Student: The target is a Gar1-like small nucleolar RNP protein from Acidilobus: MEGGAREVLRIGKVSGIVNGLAVVRADIDVRKFRQGSPVINPDRRLVGSAADIIGNVNSPYLLVKLSPGASVKEGDELFLIFSPPRRRSHHRRR

The starting nanobody is: QVQLVESGGGLVQAGASLRLSCAASGSINSGLMRSMGWYRQAPGKQRELVAAIFIQTGSTNYADSVKGRFTISRDRAKNMVYLQMNSLKPEDTAVYYCNFIQYSGLSQYDSWGQGTQVTVSS

Computed backbone of the complex, before any changes:
């Protein structure tokens, strides 16, 4: 079943914050990156959305566009709510 | 509107165990990512997360102060969570609140229980 169900993926710890972007040393498969995905903290509060992924495939960083008023600092763990791409046509009907 | 029914609080001696339960009902959209958890608030302190679990995935998170002592579990079909609290300490004394979250896009929708008192005497 291609696409799978929604997942909560640990991104990693915030290494820095620049111009409203949290820079997170990413411990996720880069193929799970999707711009706009919700980002939450350990309290399960939305803190922003995935804006970009940079660096090389073996050492990526995820840039998180922080929501206004979000309380995020260096060392904080952040998590991604991953929604696989919608399946369109291919196969099984339910 | 999601309603939460909590149970299991009480007064116990240090070292004892308690098990809290919380059932969610009402306007639950099973297509959304959902999480349930427990927060606690002691007098004069801010409410803090104790433990949480994502209903669909079983992924958990614990406050450092309770790791190894508390275990959260869920019944996915019934939207229920349980908090097994072992080796209780006086500093665990607080009102414990069940929390339910549904995530829709970049919005989250919280519901809270009325709270159940846990008191741990030394």
């Amino acid at each position: 079943m291609e696409g799978g169900a929604r997942e909560v993926l640990r991104i990693g710890k915030v290494s820095g914050i620049v111009n409203g972007l949290a820079v997170v040393r990413a411990d996720i498969d880069v193929r799970k990156f999707r711009q706009g995905s919700p980002v939450i903290n350990p309290d399960r509060r939305l803190v922003g959305s995935a804006a970009d992924i940079i660096g090389n495939v073996n050492s990526p960083y995820l840039l998180v566009k922080l929501s206004p008023g979000a309380s995020v600092k260096e060392g904080d763990e952040l998590f991604l709510i991953f929604s696989p791409p919608r399946r369109r046509s291919h196969h099984r009907r339910r | 509107q999601v309603q939460l029914v909590e149970s299991g609080g009480g007064l116990v001696q240090a070292g004892a165990s308690l098990r809290l339960s919380c059932a969610a009902s009402g306007s639950i959209n099973s297509g959304l990512m959902r999480s349930m958890g427990w927060y606690r608030q002691a007098p004069g302190k801010q409410r803090e997360l104790v433990a949480a679990i994502f209903i669909q995935t079983g992924s958990t998170n614990y406050a450092d102060s309770v790791k190894g002592r508390f275990t959260i579990s869920r019944d996915r079909a019934k939207n229920m969570v349980y908090l097994q609290m072992n080796s209780l300490k006086p500093e665990d004394t607080a009102v414990y609140y069940c929390n339910f979250i549904q995530y829709s896009g970049l919005s989250q929708y919280d519901s809270w229980g009325q709270g159940t008192q846990v008191t741990v005497s030394s």

Where do they meet?

Tutor: The site combines strand residues of the target, including V8, I40, F79 and I81, with its loop from P42 to L46. All three binder CDRs and framework Y39 make contact. Numbering is sequential along each chain, without an antibody scheme. Every structure and outcome here is predicted, and none rests on measurement.

Student: Binder T57, in CDR2, grazes target R6 and E7. My colleague thinks T57Q binds more poorly. Is that true?

Tutor: No, it is predicted to bind more strongly. Q57 hydrogen-bonds to the backbone of target V8, probably thanks to its longer reach. This mutant becomes the template, the best design so far, on which replacements are made.

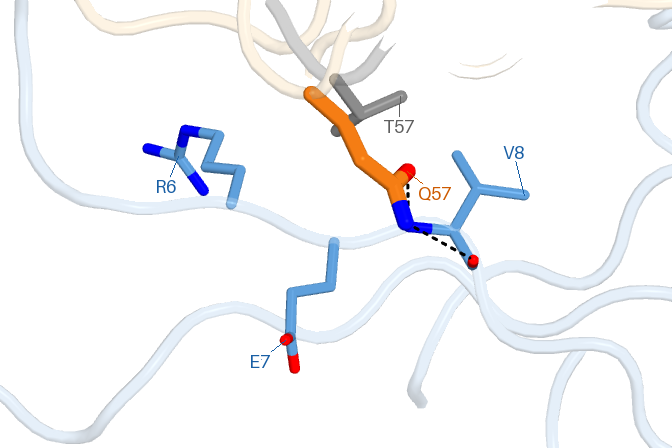
T57Q beside target R6, E7 and V8, with the old side chain gray, the new one orange and target residues blue. Throughout, dashed lines are the polar contacts of just the one model drawn; the text follows the consensus of the predictions, so the two can differ.

Student: A52 in CDR2 rests against target R44. Can I order A52W without worrying about losing binding?

Tutor: Yes, predicted binding improves, and W52 joins the template. It packs against target R44 and F79 and hydrogen-bonds to the P42 backbone. The broad indole plausibly fills space that alanine leaves empty.

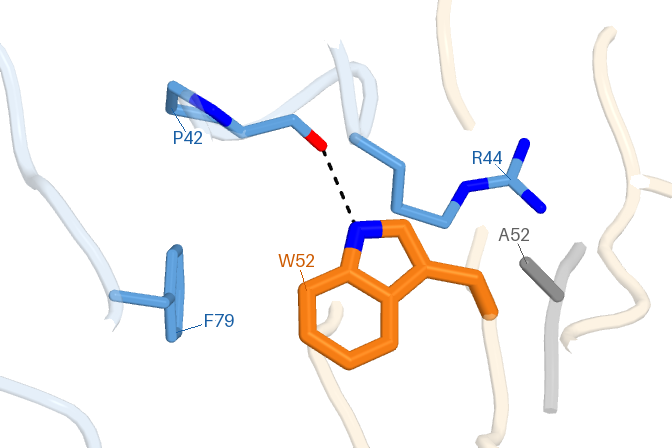
A52W with target P42, R44 and F79.

Student: F54 in CDR2 lies against target V8, I40 and R44. Would you keep F54I or drop it?

Tutor: Drop it; modelled binding suffers. Of those partners, I54 retains only V8, suggesting that it takes a ring to span the patch.

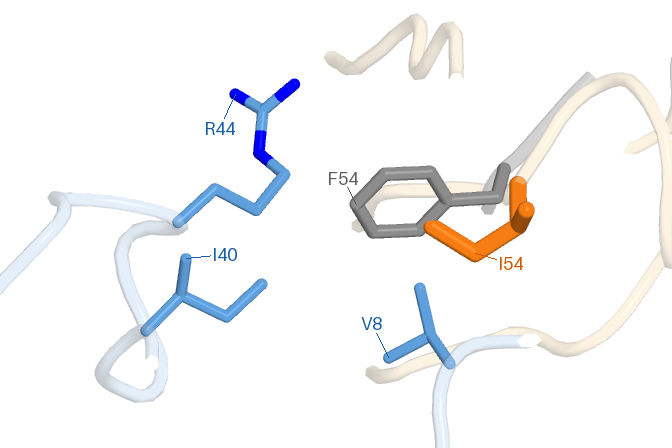
F54I with target V8, I40 and R44.

Student: N61 in CDR2 hydrogen-bonds to target R10 and touches F79, while I101 in CDR3 contacts target R44. Will the target be bound less tightly after N61Y with I101V?

Tutor: No, more tightly in the prediction, so both enter the template. Y61 packs against target P42 and F79 and hydrogen-bonds to E77, while V101 hardly reaches R44. The tyrosine looks like the contributor, but this pair cannot separate their effects.

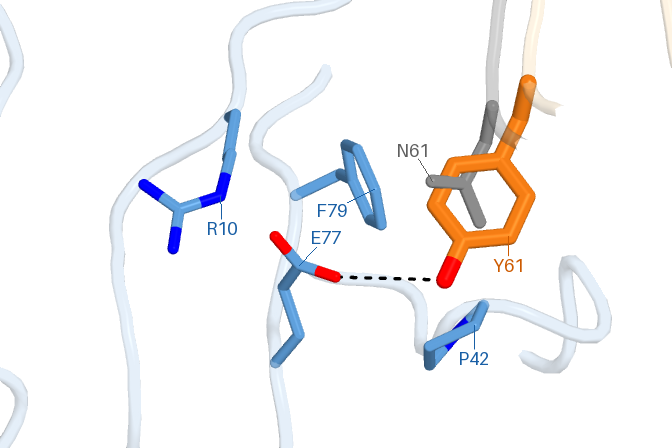
N61Y with target R10, P42, E77 and F79.

Student: Binder Q57 now only brushes target R6 and E7. Is my colleague right that reverting it, Q57T, weakens binding?

Tutor: No, predicted binding is comparable, and the template keeps Q57. T57 rests against target E7. Glutamine's earlier backbone bond is already absent, which may be why its advantage has faded.

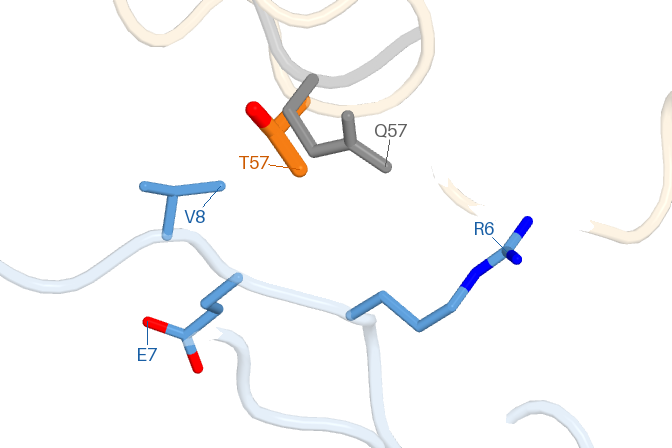
Q57T with target R6, E7 and V8.

Student: S35 in CDR1 hydrogen-bonds to target R44. Can I safely order S35N?

Tutor: No, binding is expected to drop sharply. N35 still bonds to R44 and also presses against it, but binder M33, F54 and Y61 each lose contact with part of the site. The extra bulk may unsettle the fit around the arginine.

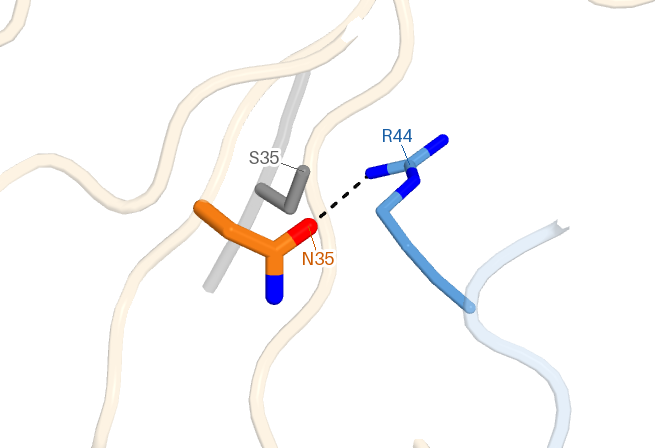
S35N with target R44.

Student: G31 in CDR1 skims target R6, and binder Y61 engages target P42, E77 and F79. Keep or drop G31N with Y61N?

Tutor: Drop it; predicted binding weakens. N31 makes a backbone hydrogen bond to target R6, and N61 bonds to target R10. Losing the tyrosine's packing is a likely cause, although G31N may contribute.

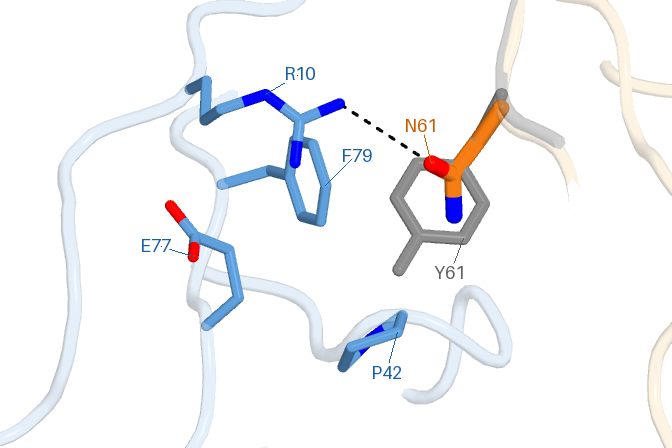
Y61N with target R10, P42, E77 and F79.

Student: L106 in CDR3 sits on target P38 and S49. Will L106N loosen binding?

Tutor: No, computed binding is about equally tight, and the template stays. N106 gives up that packing and just grazes target L46, so the leucine's contacts seem to matter little.

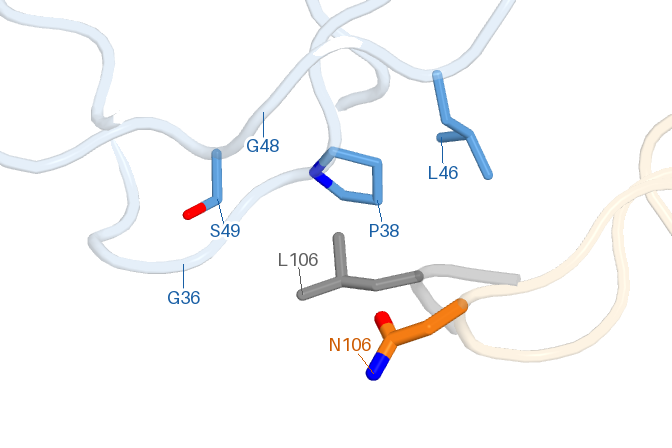
L106N with target G36, P38, L46, G48 and S49.

Student: Y61Q alone replaces the binder tyrosine that meets target P42, E77 and F79. My colleague expects poorer binding. What is your opinion?

Tutor: The prediction agrees with your colleague. Q61 makes only faint contact with target F79. This isolates the position and supports the idea that tyrosine's ring and hydroxyl suit this patch.

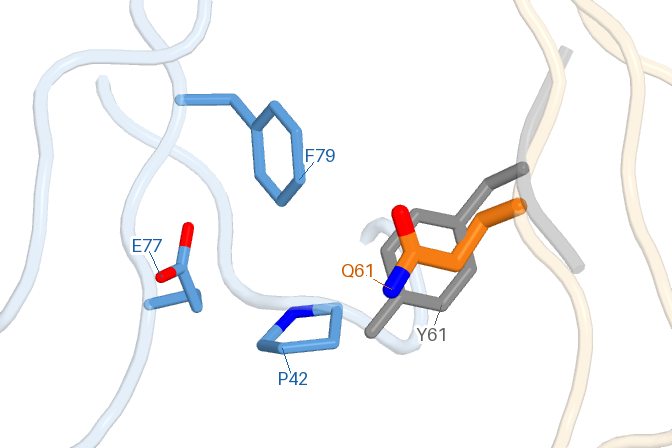
Y61Q with target P42, E77 and F79.

Student: Can I order F54W without losing binding, given that F54 covers target V8, I40 and R44?

Tutor: No, predicted binding falls steeply. W54 touches the same residues, while binder Y61 loses its bond to target E77. Q57T loses that bond harmlessly, so the contacts don't explain the fall. Perhaps the indole is too large.

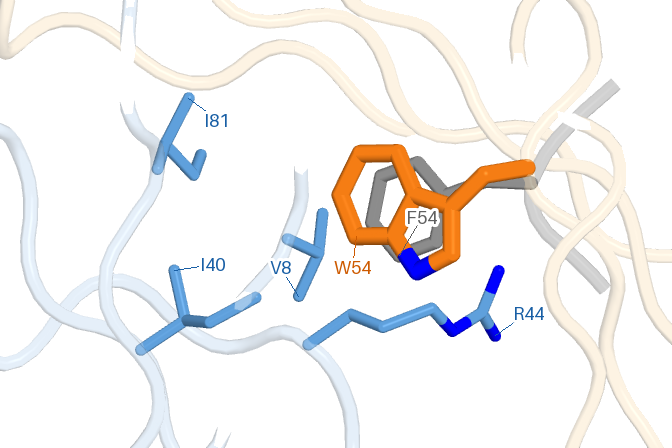
F54W with target V8, I40, R44 and I81.

Student: G37 in CDR1 makes only marginal contact with target R44. Would you keep G37E?

Tutor: Drop it; predicted binding is far worse. The mutant cannot be placed reliably on the target. There may be no room for glutamate, however attractive its charge looks near an arginine.

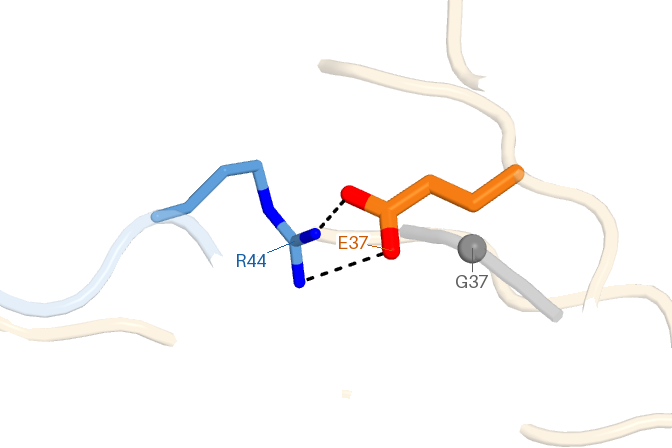
G37E with target R44.

Student: Binder Q57 brushes target R6 and E7, and G105 in CDR3 brushes target P38. Is the target held less tightly after Q57G with G105M?

Tutor: Yes, less tightly, as modelled. G57 and M105 scarcely meet the target. Binder S59 gains a hydrogen bond to target V8's backbone, and binder R76 a salt bridge to target E2, so the contacts explain neither the loss nor which replacement causes it.

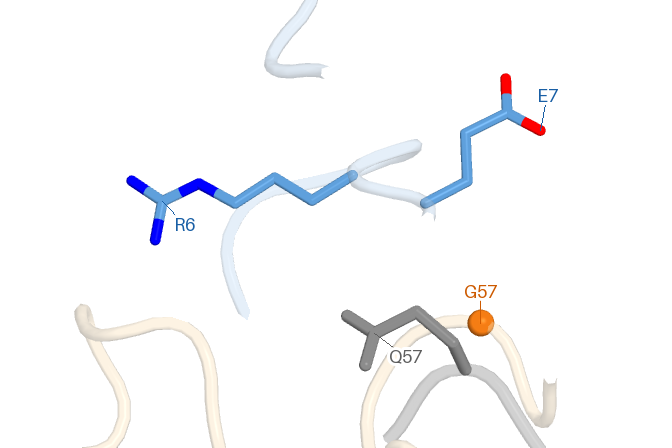
Q57G with target R6 and E7.

Student: N99 in CDR3 hydrogen-bonds to target R44. Does N99Q bind more poorly, as my colleague suspects?

Tutor: No, predicted binding is similar, and N99 stays. Q99 makes the same bond, so either amide apparently serves.

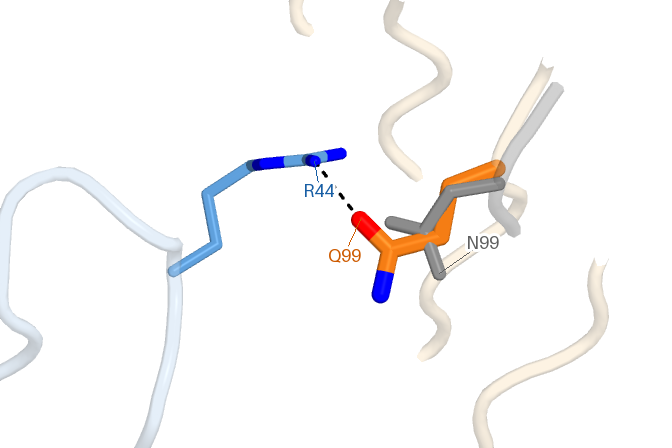
N99Q with target R44.

Student: Binder V101 lies just within reach of target R44. Is V101E safe to order?

Tutor: No, binding is expected to drop. E101 forms a salt bridge with target R45, but binder Y103 stops packing against target R44. The bridge may not repay that loss and the cost of stripping water from a carboxylate.

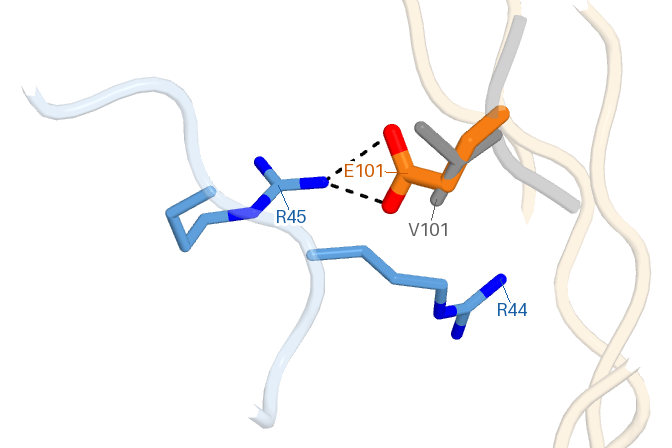
V101E with target R44 and R45.

Student: Back at binder G37, which skims target R44, would you keep or drop G37D?

Tutor: Drop it; modelled binding suffers badly, and no dependable bound arrangement emerges. Shortening the acid is no rescue, which fits a lack of space.

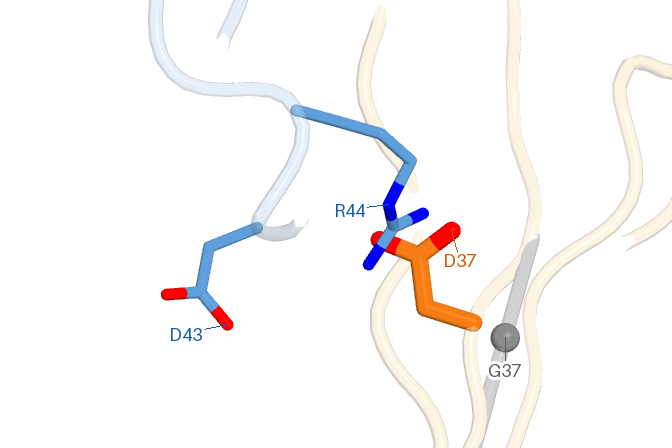
G37D laid onto the template's pose, with target D43 and R44.

Student: G37N with G105A replaces the binder glycines that graze target R44 and P38, respectively. Will binding be less tight?

Tutor: Yes, far less tight by prediction, again without a trustworthy placement. G105A clouds the comparison, but asparagine is neutral, hinting that size at position 37 matters beyond charge.

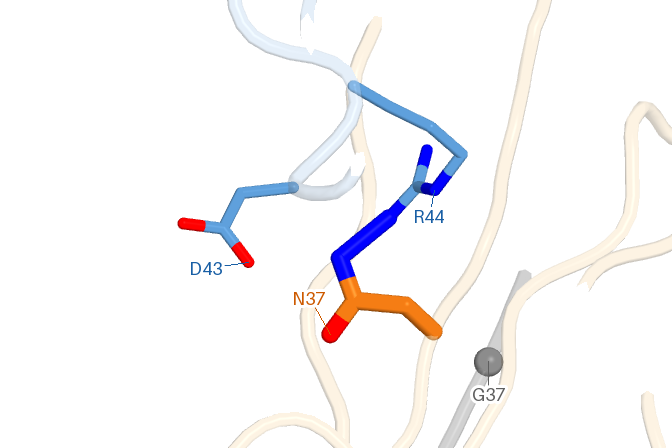
G37N with target D43 and R44.

Student: My colleague thinks V101D, replacing the valine at the edge of target R44, weakens binding. Do you agree?

Tutor: Yes, that is the prediction. D101 forms a salt bridge with R44, yet binder Y103 loses its packing against target I40 and R44. Both acids seem to gain an ion pair at this tyrosine's expense.

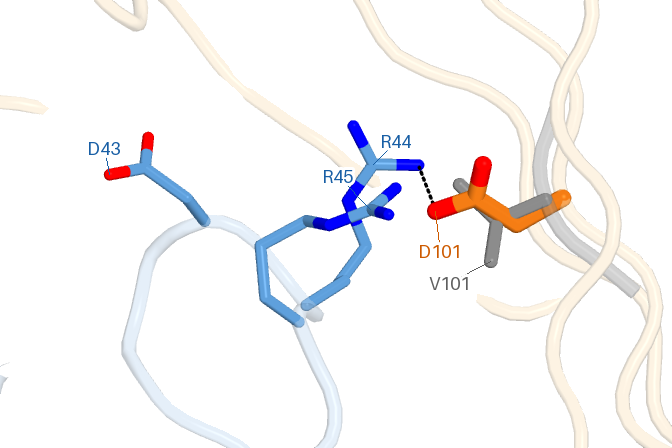
V101D with target D43, R44 and R45.

Student: L32 in CDR1 brushes target R6, and binder W52 contacts target P42, R44 and F79. Can I order L32F with W52Y without worry?

Tutor: No, computed binding declines. F32 remains peripheral. Y52 keeps the bond to target P42's backbone and packs against P42 and R44, but misses F79, and binder Y39 lets go of target D43. The smaller ring may be responsible, though it isn't tested alone.

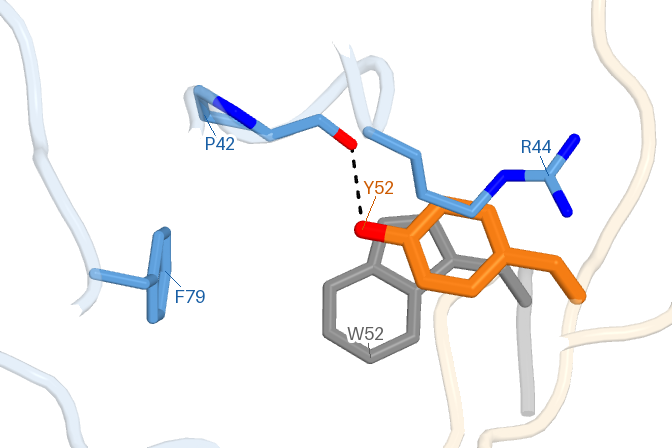
W52Y with target P42, R44 and F79.

Student: Binder V101 grazes target R44. Q108 in CDR3 hydrogen-bonds to the backbones of target R44 and L46 and lies against R45 and L46. Keep or drop V101Y with Q108I?

Tutor: Drop it; predicted binding is much weaker. Y101 bonds to target D43's backbone and contacts R44, but I108 keeps only the L46 packing, since its side chain cannot hydrogen-bond. Binder Y103 also loses its packing against target I40 and R44. Either replacement could be costly.

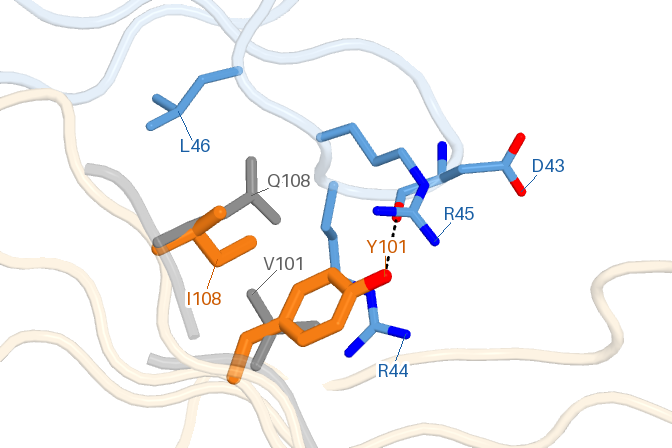
Q108I and V101Y with target D43, R44, R45 and L46.

Student: Which design comes out best overall?

Tutor: The template carrying A52W, T57Q, N61Y and I101V. It is predicted to bind far better than the start, with a confidently modelled interface: QVQLVESGGGLVQAGASLRLSCAASGSINSGLMRSMGWYRQAPGKQRELVAWIFIQQGSTYYADSVKGRFTISRDRAKNMVYLQMNSLKPEDTAVYYCNFVQYSGLSQYDSWGQGTQVTVSS

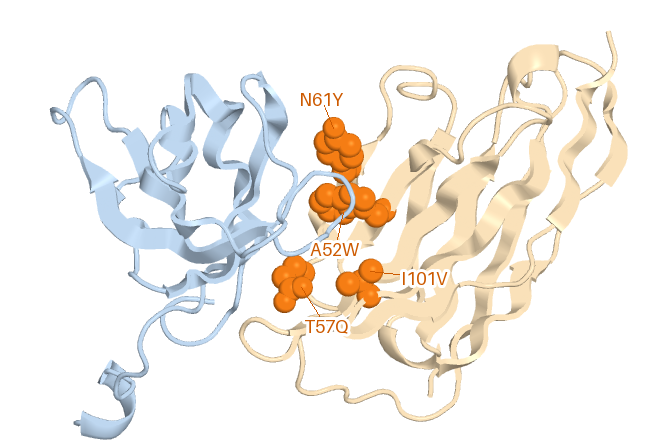
The final complex, with the target pale blue, the binder pale orange and side chains that differ from the start as orange spheres.

Student: So what does this target want from a binder?

Tutor: The predictions favor surrounding target R44 with hydrogen bonds from binder S35 and an amide at 99, and with the rings of W52, F54 and Y103. Those rings and Y61 also cover nonpolar target residues V8, I40, P42, F79 and I81. Fit is specific: among the residues tried, tryptophan does best at 52, phenylalanine at 54 and tyrosine at 61. The favored design also keeps binder Q108 bonded to the target loop's backbone, Y39 bonded to target D43 and D110 paired with target R45, though none of these is tested alone.

Binder position 57 tolerates threonine, and 106 tolerates asparagine. The predictions favor leaving glycine at 37, avoiding extra bulk at 35 and 54, and keeping acids out of 101, where a new salt bridge comes with poorer packing around target R44.